# A nanobody against an acyl carrier protein

The target is an acyl carrier protein from Agathobacter.

Target sequence: MSTREQLMEILEELRPDIDFENEQALIDDHIMESFDVVALVSSLADEFDITVRPKDLLPKNFNNVDAMVELIERLMEE

Starting nanobody, numbered sequentially like the target: QVQLQESGGGLVQAGGSLRLSCAASERGYRILILGWFRQAPGREREFLAQIKVSDGSTYYAESVKDRTTISRDNAKNTVYLEMNNLNADDTGIYFCAAIATTESGDDPPKIYWGQGTQVTVSS

Here is the predicted structure of the unmutated complex.
Amino acid sequence: MSTREQLMEILEELRPDIDFENEQALIDDHIMESFDVVALVSSLADEFDITVRPKDLLPKNFNNVDAMVELIERLMEE
Amino acid sequence: QVQLQESGGGLVQAGGSLRLSCAASERGYRILILGWFRQAPGREREFLAQIKVSDGSTYYAESVKDRTTISRDNAKNTVYLEMNNLNADDTGIYFCAAIATTESGDDPPKIYWGQGTQVTVSS
């Protein structure tokens, strides 16, 4: 499965009520809140064997699926 | 390690109120947000309310905001949940939760859960 496909499975389990494919401001519009982000980060760490550090917890990295994929792929190379 | 201990659960009459408390132990950690969730049998854990430690700002799930209050005693590091006008749908296990980071700040924040306290609403 691609990074995006794996990420979408995690997001659908976390918040099945959110249309992640079409949202561009998940953080900025308060569609995802603090508990959602921290749960997501924990799942990403487990699934992709990455460490998401405080410096990475920026709205621009989580506002949409494309940004999350870029973050995950960058952290996998580190 | 963050440890959370809920209390105040039990049997409550329909139309009554629940008042839960959660004592937080945070040796070596900094709690950023405290919150409450609940889980009815056979259902997913449901967010109820949260309070930010830094400024006391609160946020409530739409379904319960009109009858629910979250508050915090800064001196005791204790968070409270009050919910009024209970009905049978409010039956479930109520969990205290915390978002916390290490004092160093190098590790990502994590969610910590209490063991839960049962609330049962009878007619």

All structures and binding effects here are predictions, not measurements, and may be mistaken.

## The three CDR loops

The first variant makes two substitutions in the nanobody, R30V in CDR1 and G105L in CDR3. R30 has no stable contact with the target, and G105 only grazes target P54. Computed binding goes up. V30 still lacks a stable contact and L105 is still at the fringe of P54, so the contacts do not explain the gain. Both substitutions are kept, and this becomes the parent, the best design so far, on which further variants are built and against which they are judged.

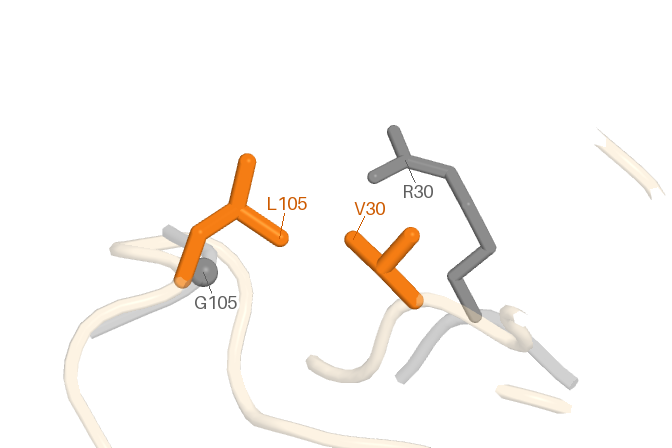
G105L and R30V, with no target residue close enough to draw; close-ups show old side chains in gray, new ones in orange and target residues in blue. The close-ups each come from a single predicted structure, whose polar contacts are dashed; the text follows the consensus of the predictions, so the two can differ.

Q50L changes a CDR2 glutamine that lightly touches target E33, S34 and F35. Computed binding goes down sharply, and no reliable bound arrangement emerges. Leucine cannot hydrogen-bond through its side chain, so it may be a poor neighbor for the target's acidic E33 and polar S34. The parent keeps Q50.

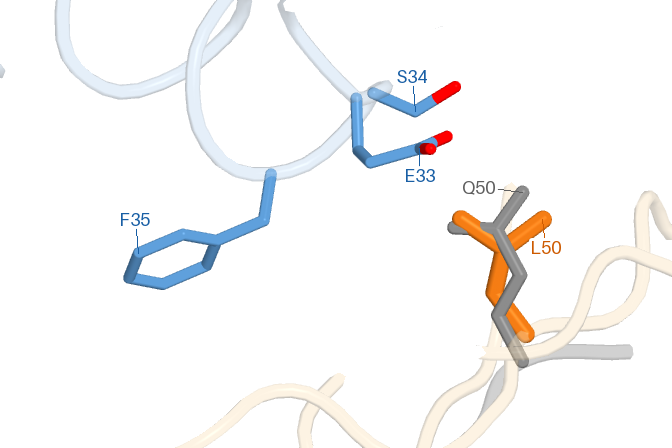
Q50L with target E33, S34 and F35.

## CDR3 and the target's hydrophobic surface

P108F replaces a CDR3 proline that rests against target T51 and V52. With this substitution, computed binding goes down. The phenylalanine lies against target V41 and L57 instead, and the nanobody's neighboring P109 loses its contacts with V38 and L57. The bulky ring probably displaces its neighbor rather than filling spare room. It is not kept.

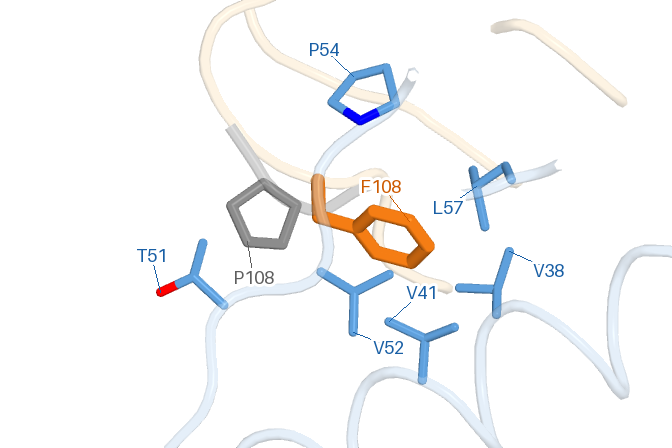
P108F with target V38, V41, T51, V52, P54 and L57.

The next variant pairs D106E with I111L, both in CDR3. D106 brushes target R53 and P54, while I111 packs against F35, V38 and A39 on a target helix. Computed binding goes down, and the parent stands. E106 remains as peripheral as the aspartate, but L111 holds only target F35, which the nanobody's F47 now also touches. The lost helix packing makes I111L the likelier cause, though this pair cannot establish that.

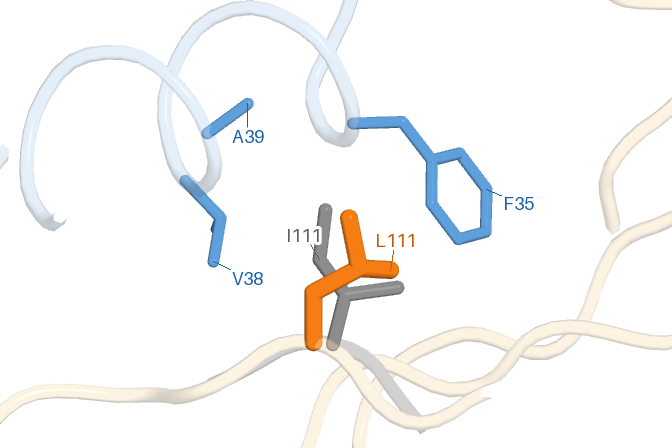
I111L with target F35, V38 and A39.

I111P puts proline in place of that same isoleucine, the partner of target F35, V38 and A39. The result is that computed binding goes down. P111 reaches only V38, and the nanobody's P109 lets go of that residue. New contacts form elsewhere, with F47 against target E33, T101 against target P54 and a hydrogen bond from Q50 to target S34. They apparently cannot make up for a short ring that covers less of the helix, so I111 stays.

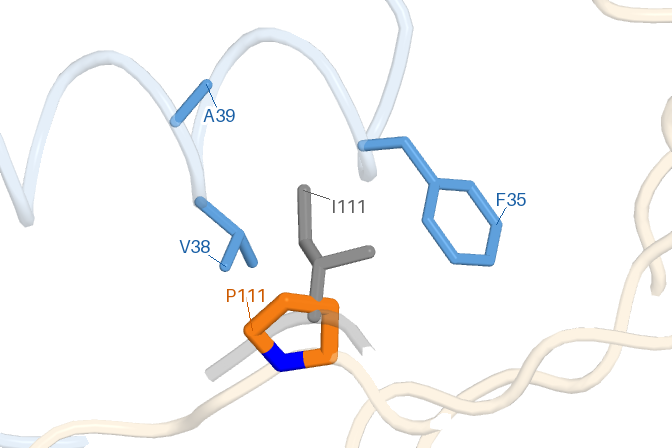
I111P with target F35, V38 and A39.

L34E in CDR1 comes together with P108T in CDR3. The nanobody's L34 hardly meets target F35, and P108 lies against target T51 and V52. Computed binding goes up by a large margin, and both substitutions enter the parent.

E34 remains marginal to the interface. T108, however, packs against target V41, A45 and V52 and hydrogen-bonds to the backbone of V52, while the nanobody's L105 settles onto target P54. Threonine offers a methyl group for nonpolar neighbors and a hydroxyl for a backbone partner, all in a small side chain. That makes it a plausible source of the gain, although L34E may contribute.

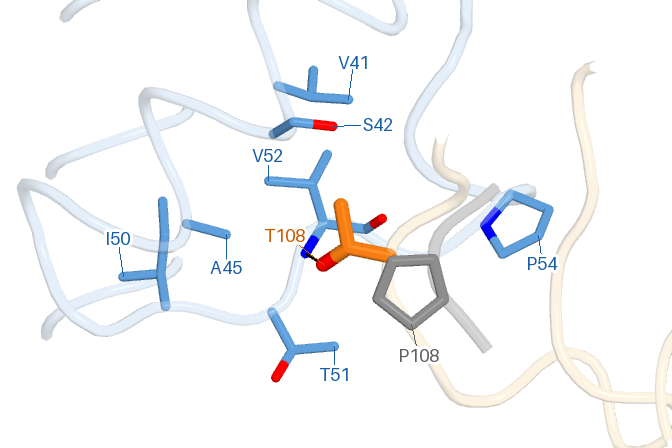
P108T with target V41, S42, A45, I50, T51, V52 and P54.

## Around target E33 and F35

One variant combines Y59A in CDR2 with I99V in CDR3. Y59 both packs against and hydrogen-bonds to target E33, and I99 sits on target S34, F35 and V38. Here computed binding goes down. A59 has no lasting contact, V99 retains F35 and V38 but not S34, and the nanobody's P109 loses V38. Both side chains shrink, and the cost may come from either. Neither substitution is carried forward.

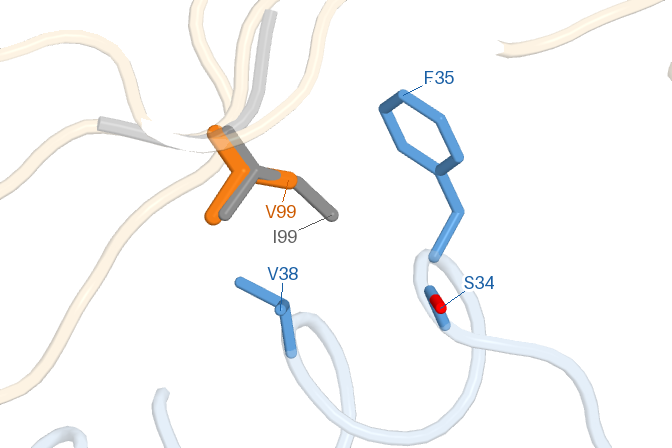
I99V with target S34, F35 and V38.

G35A in CDR1 is tried with T101N in CDR3. The nanobody's G35 just grazes target F35, and T101 does the same to target P54. For this pair, computed binding goes down. A35 now packs against F35 and N101 stays peripheral, but the nanobody's L105 and P109 both come away from P54. The added methyl group may shift how the nanobody sits, or the asparagine may disturb CDR3. A new contact is not necessarily a net gain, and the parent is unchanged.

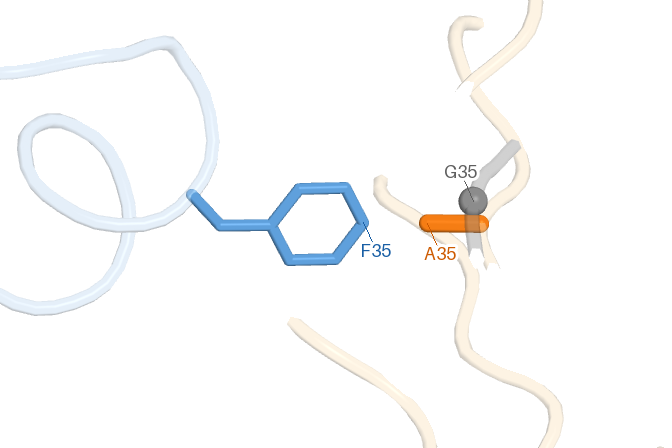
G35A with target F35.

## CDR3 from the target's helix to its T51–R53 loop

L105D and T108N both alter CDR3. L105 lies on target P54, while T108 packs against target V41, A45 and V52 and bonds to the V52 backbone. Computed binding goes down, so both are discarded. D105 still meets P54, although a carboxylate is a less natural partner for a proline ring. N108 keeps V41 and V52 but loses A45 and the hydrogen bond, suggesting that a polar group needs the right geometry to serve here.

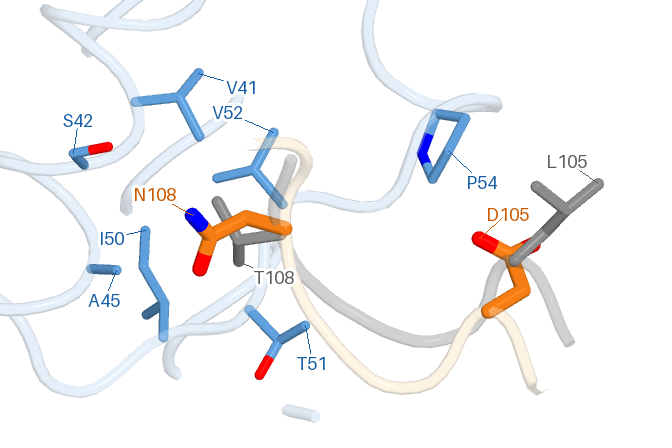
T108N and L105D with target V41, S42, A45, I50, T51, V52 and P54.

P109R and I111K introduce positive charges into CDR3. P109 packs against target V38, P54 and L57, and its backbone hydrogen-bonds to target S42. I111 covers target F35, V38 and A39. Computed binding goes down steeply, with no dependable placement of the nanobody. Although the target is acidic overall, this patch is largely nonpolar, and burying long charged side chains against it is probably costly. The parent keeps both original residues.

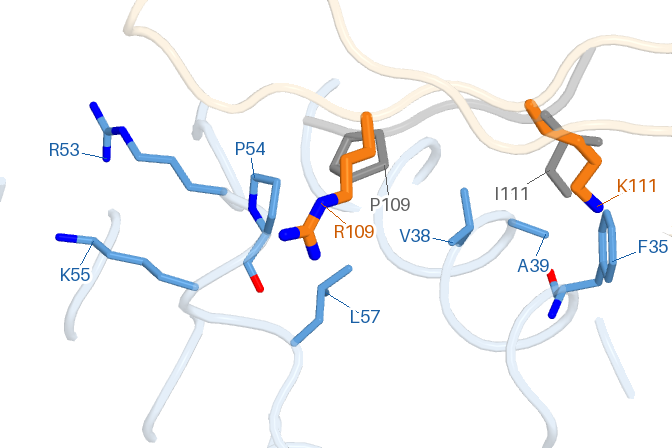
P109R and I111K, laid onto the parent's pose, with target F35, V38, A39, R53, P54, K55 and L57.

D106E now appears alone, at a position where the parent's aspartate only skims target T51 and R53. Computed binding goes up, and this variant becomes the parent. E106 forms a salt bridge with R53, and the gain comes despite the nanobody's P109 losing target V38. Glutamate's extra methylene probably brings the charge within reach of the arginine. The bridge did not form when D106E accompanied I111L in an earlier parent, so it seems to depend on the surrounding residues.

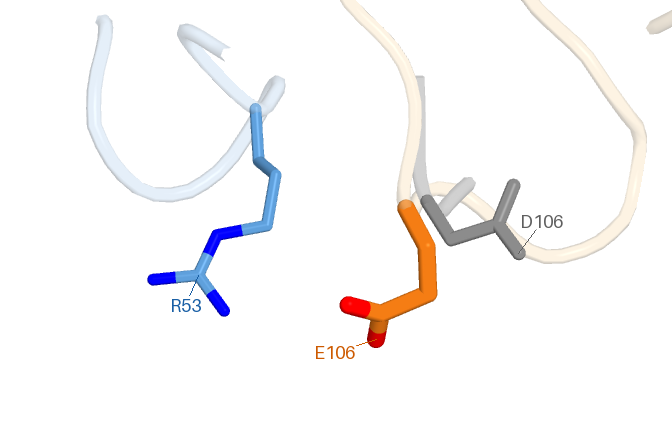
D106E with target R53.

Next come Y29S in CDR1 and E106S in CDR3. Y29 has no consistent target contact, whereas E106 holds the salt bridge to target R53. Relative to the parent, computed binding goes down. S29 is likewise out of contact, and S106 merely brushes T51 and R53. The nanobody's T101 gains target P54 and its P109 regains target V38, but these likely fall short of replacing the charge pair. An indirect effect of Y29S remains possible, and neither substitution is kept.

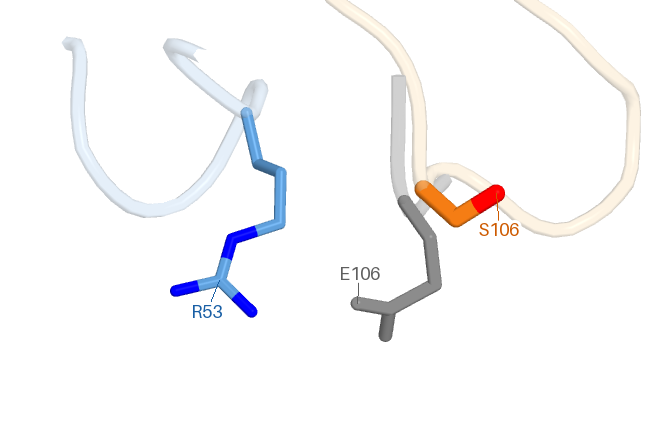
E106S with target R53.

I99W and T101Y place large aromatic rings in CDR3. I99 fits against target S34, F35 and V38, and T101 is at the edge of target P54. Computed binding goes down a long way, and the complex has no well-defined arrangement. Crowding is a reasonable guess, especially where isoleucine already meets the helix, but the two effects cannot be separated. The parent remains as it was.

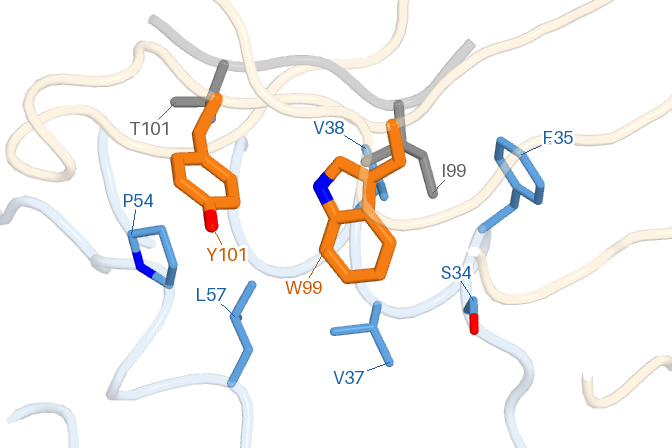
I99W and T101Y with target S34, F35, V37, V38, P54 and L57.

Another CDR3 variant joins A98L to T108I. A98 has only a glancing contact with target F35, while T108 packs against target V41, A45 and V52 and bonds to the V52 backbone. There is a large change: computed binding goes down, and the pair is dropped.

L98 gains no real packing, and I108, lacking a hydroxyl, loses the hydrogen bond along with A45. Other contacts go too: L105 with target P54, E106 with target R53, and the P109 backbone with target S42. This pattern suggests that T108 helps position the whole loop, though the larger residue at 98 could also distort it.

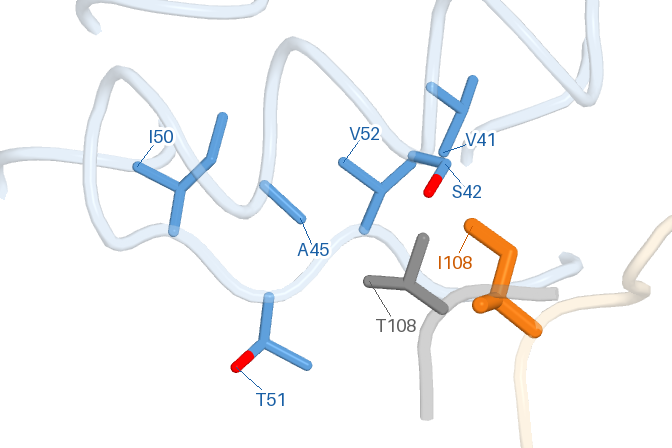
T108I with target V41, S42, A45, I50, T51 and V52.

L105A and D107L change the CDR3 residues on either side of E106. L105 rests on target P54, and D107 lightly contacts the target stretch from T51 to P54. Computed binding goes down substantially, so neither is retained. A105 still packs on P54, L107 stays peripheral, and the nanobody's T101 gains P54, while the P109 backbone loses its bond to target S42. These modest changes do not fully explain the drop. The aspartate may support the loop's shape or favor the nearby positive charge of target R53.

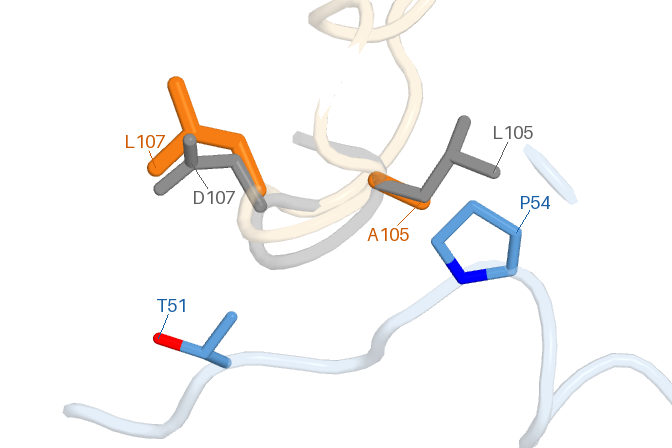
D107L and L105A with target T51 and P54.

## Target E33 and the F35–A39 helix face

Y59N alone replaces the CDR2 tyrosine that packs against and hydrogen-bonds to target E33. Computed binding holds about level, and the parent keeps its tyrosine. N59 scarcely touches E33, so that interaction appears dispensable, perhaps because water can satisfy the glutamate equally well. This also points toward I99V in the earlier Y59A and I99V pair, without settling it, since alanine is not asparagine.

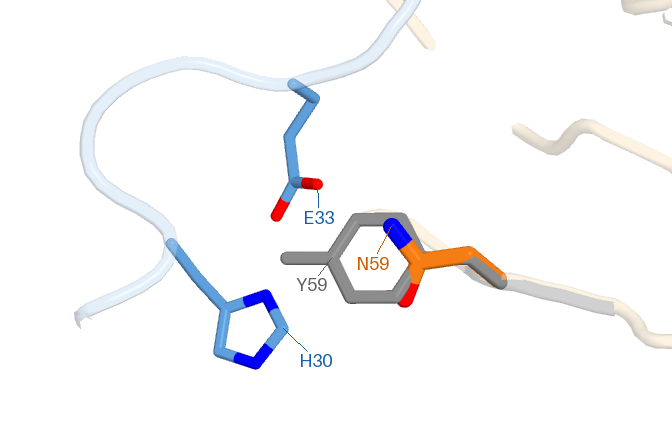
Y59N with target H30 and E33.

I111L is also tried by itself, replacing the CDR3 isoleucine that spans target F35, V38 and A39. Computed binding goes down, and I111 is retained. Leucine again holds only F35. The nanobody's T101 picks up target P54, but the P109 backbone loses its bond to target S42. Leucine and isoleucine are isomers, so the difference is probably shape: branching next to the backbone seems to suit this helix face.

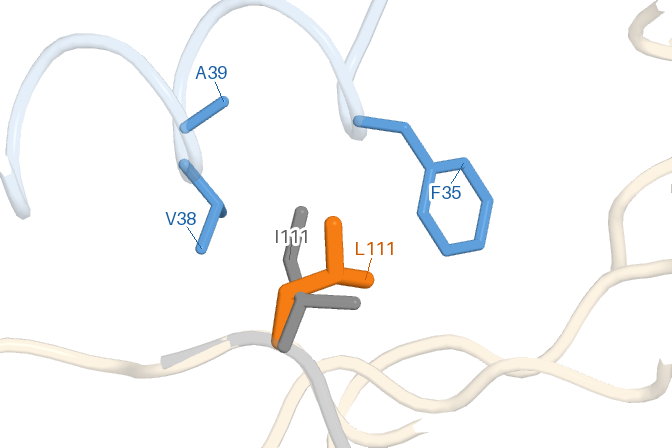
I111L with target F35, V38 and A39.

## The interface as a whole

The best design carries R30V, L34E, G105L, D106E and P108T. Its computed binding is far above that of the starting nanobody, and its interface is predicted with confidence.

Final nanobody: QVQLQESGGGLVQAGGSLRLSCAASERGYVILIEGWFRQAPGREREFLAQIKVSDGSTYYAESVKDRTTISRDNAKNTVYLEMNNLNADDTGIYFCAAIATTESLEDTPKIYWGQGTQVTVSS

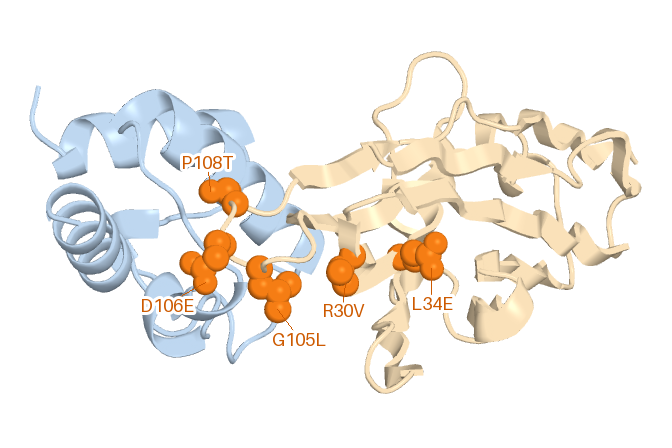
The final complex, with the target in pale blue, the nanobody in pale orange and side chains that differ from the start as orange spheres.

The predictions favor a closely fitted nonpolar surface over the target helix bearing F35, V38 and A39. The nanobody's I33, F37, A97, I99 and I111 all meet target F35, with isoleucine preferred at 111 and probably at 99. CDR3 continues across the target with L105 on P54 and P109 on P54 and L57.

They also favor a few well-placed polar groups. Threonine at 108 combines compact packing with a bond to the target's V52 backbone, glutamate at 106 reaches target R53, and the P109 backbone bonds to target S42. Q50 hydrogen-bonds to target S34 and appears to need its polarity, whereas position 59 tolerates asparagine.

The predictions disfavor leucine at 50, leucine or proline at 111, and phenylalanine at 108. From paired substitutions, and so less certainly, they also argue against positive charges at 109 and 111, large aromatics at 99 and 101, and giving up the hydroxyl at 108 or the acidic side chains at 106 and 107.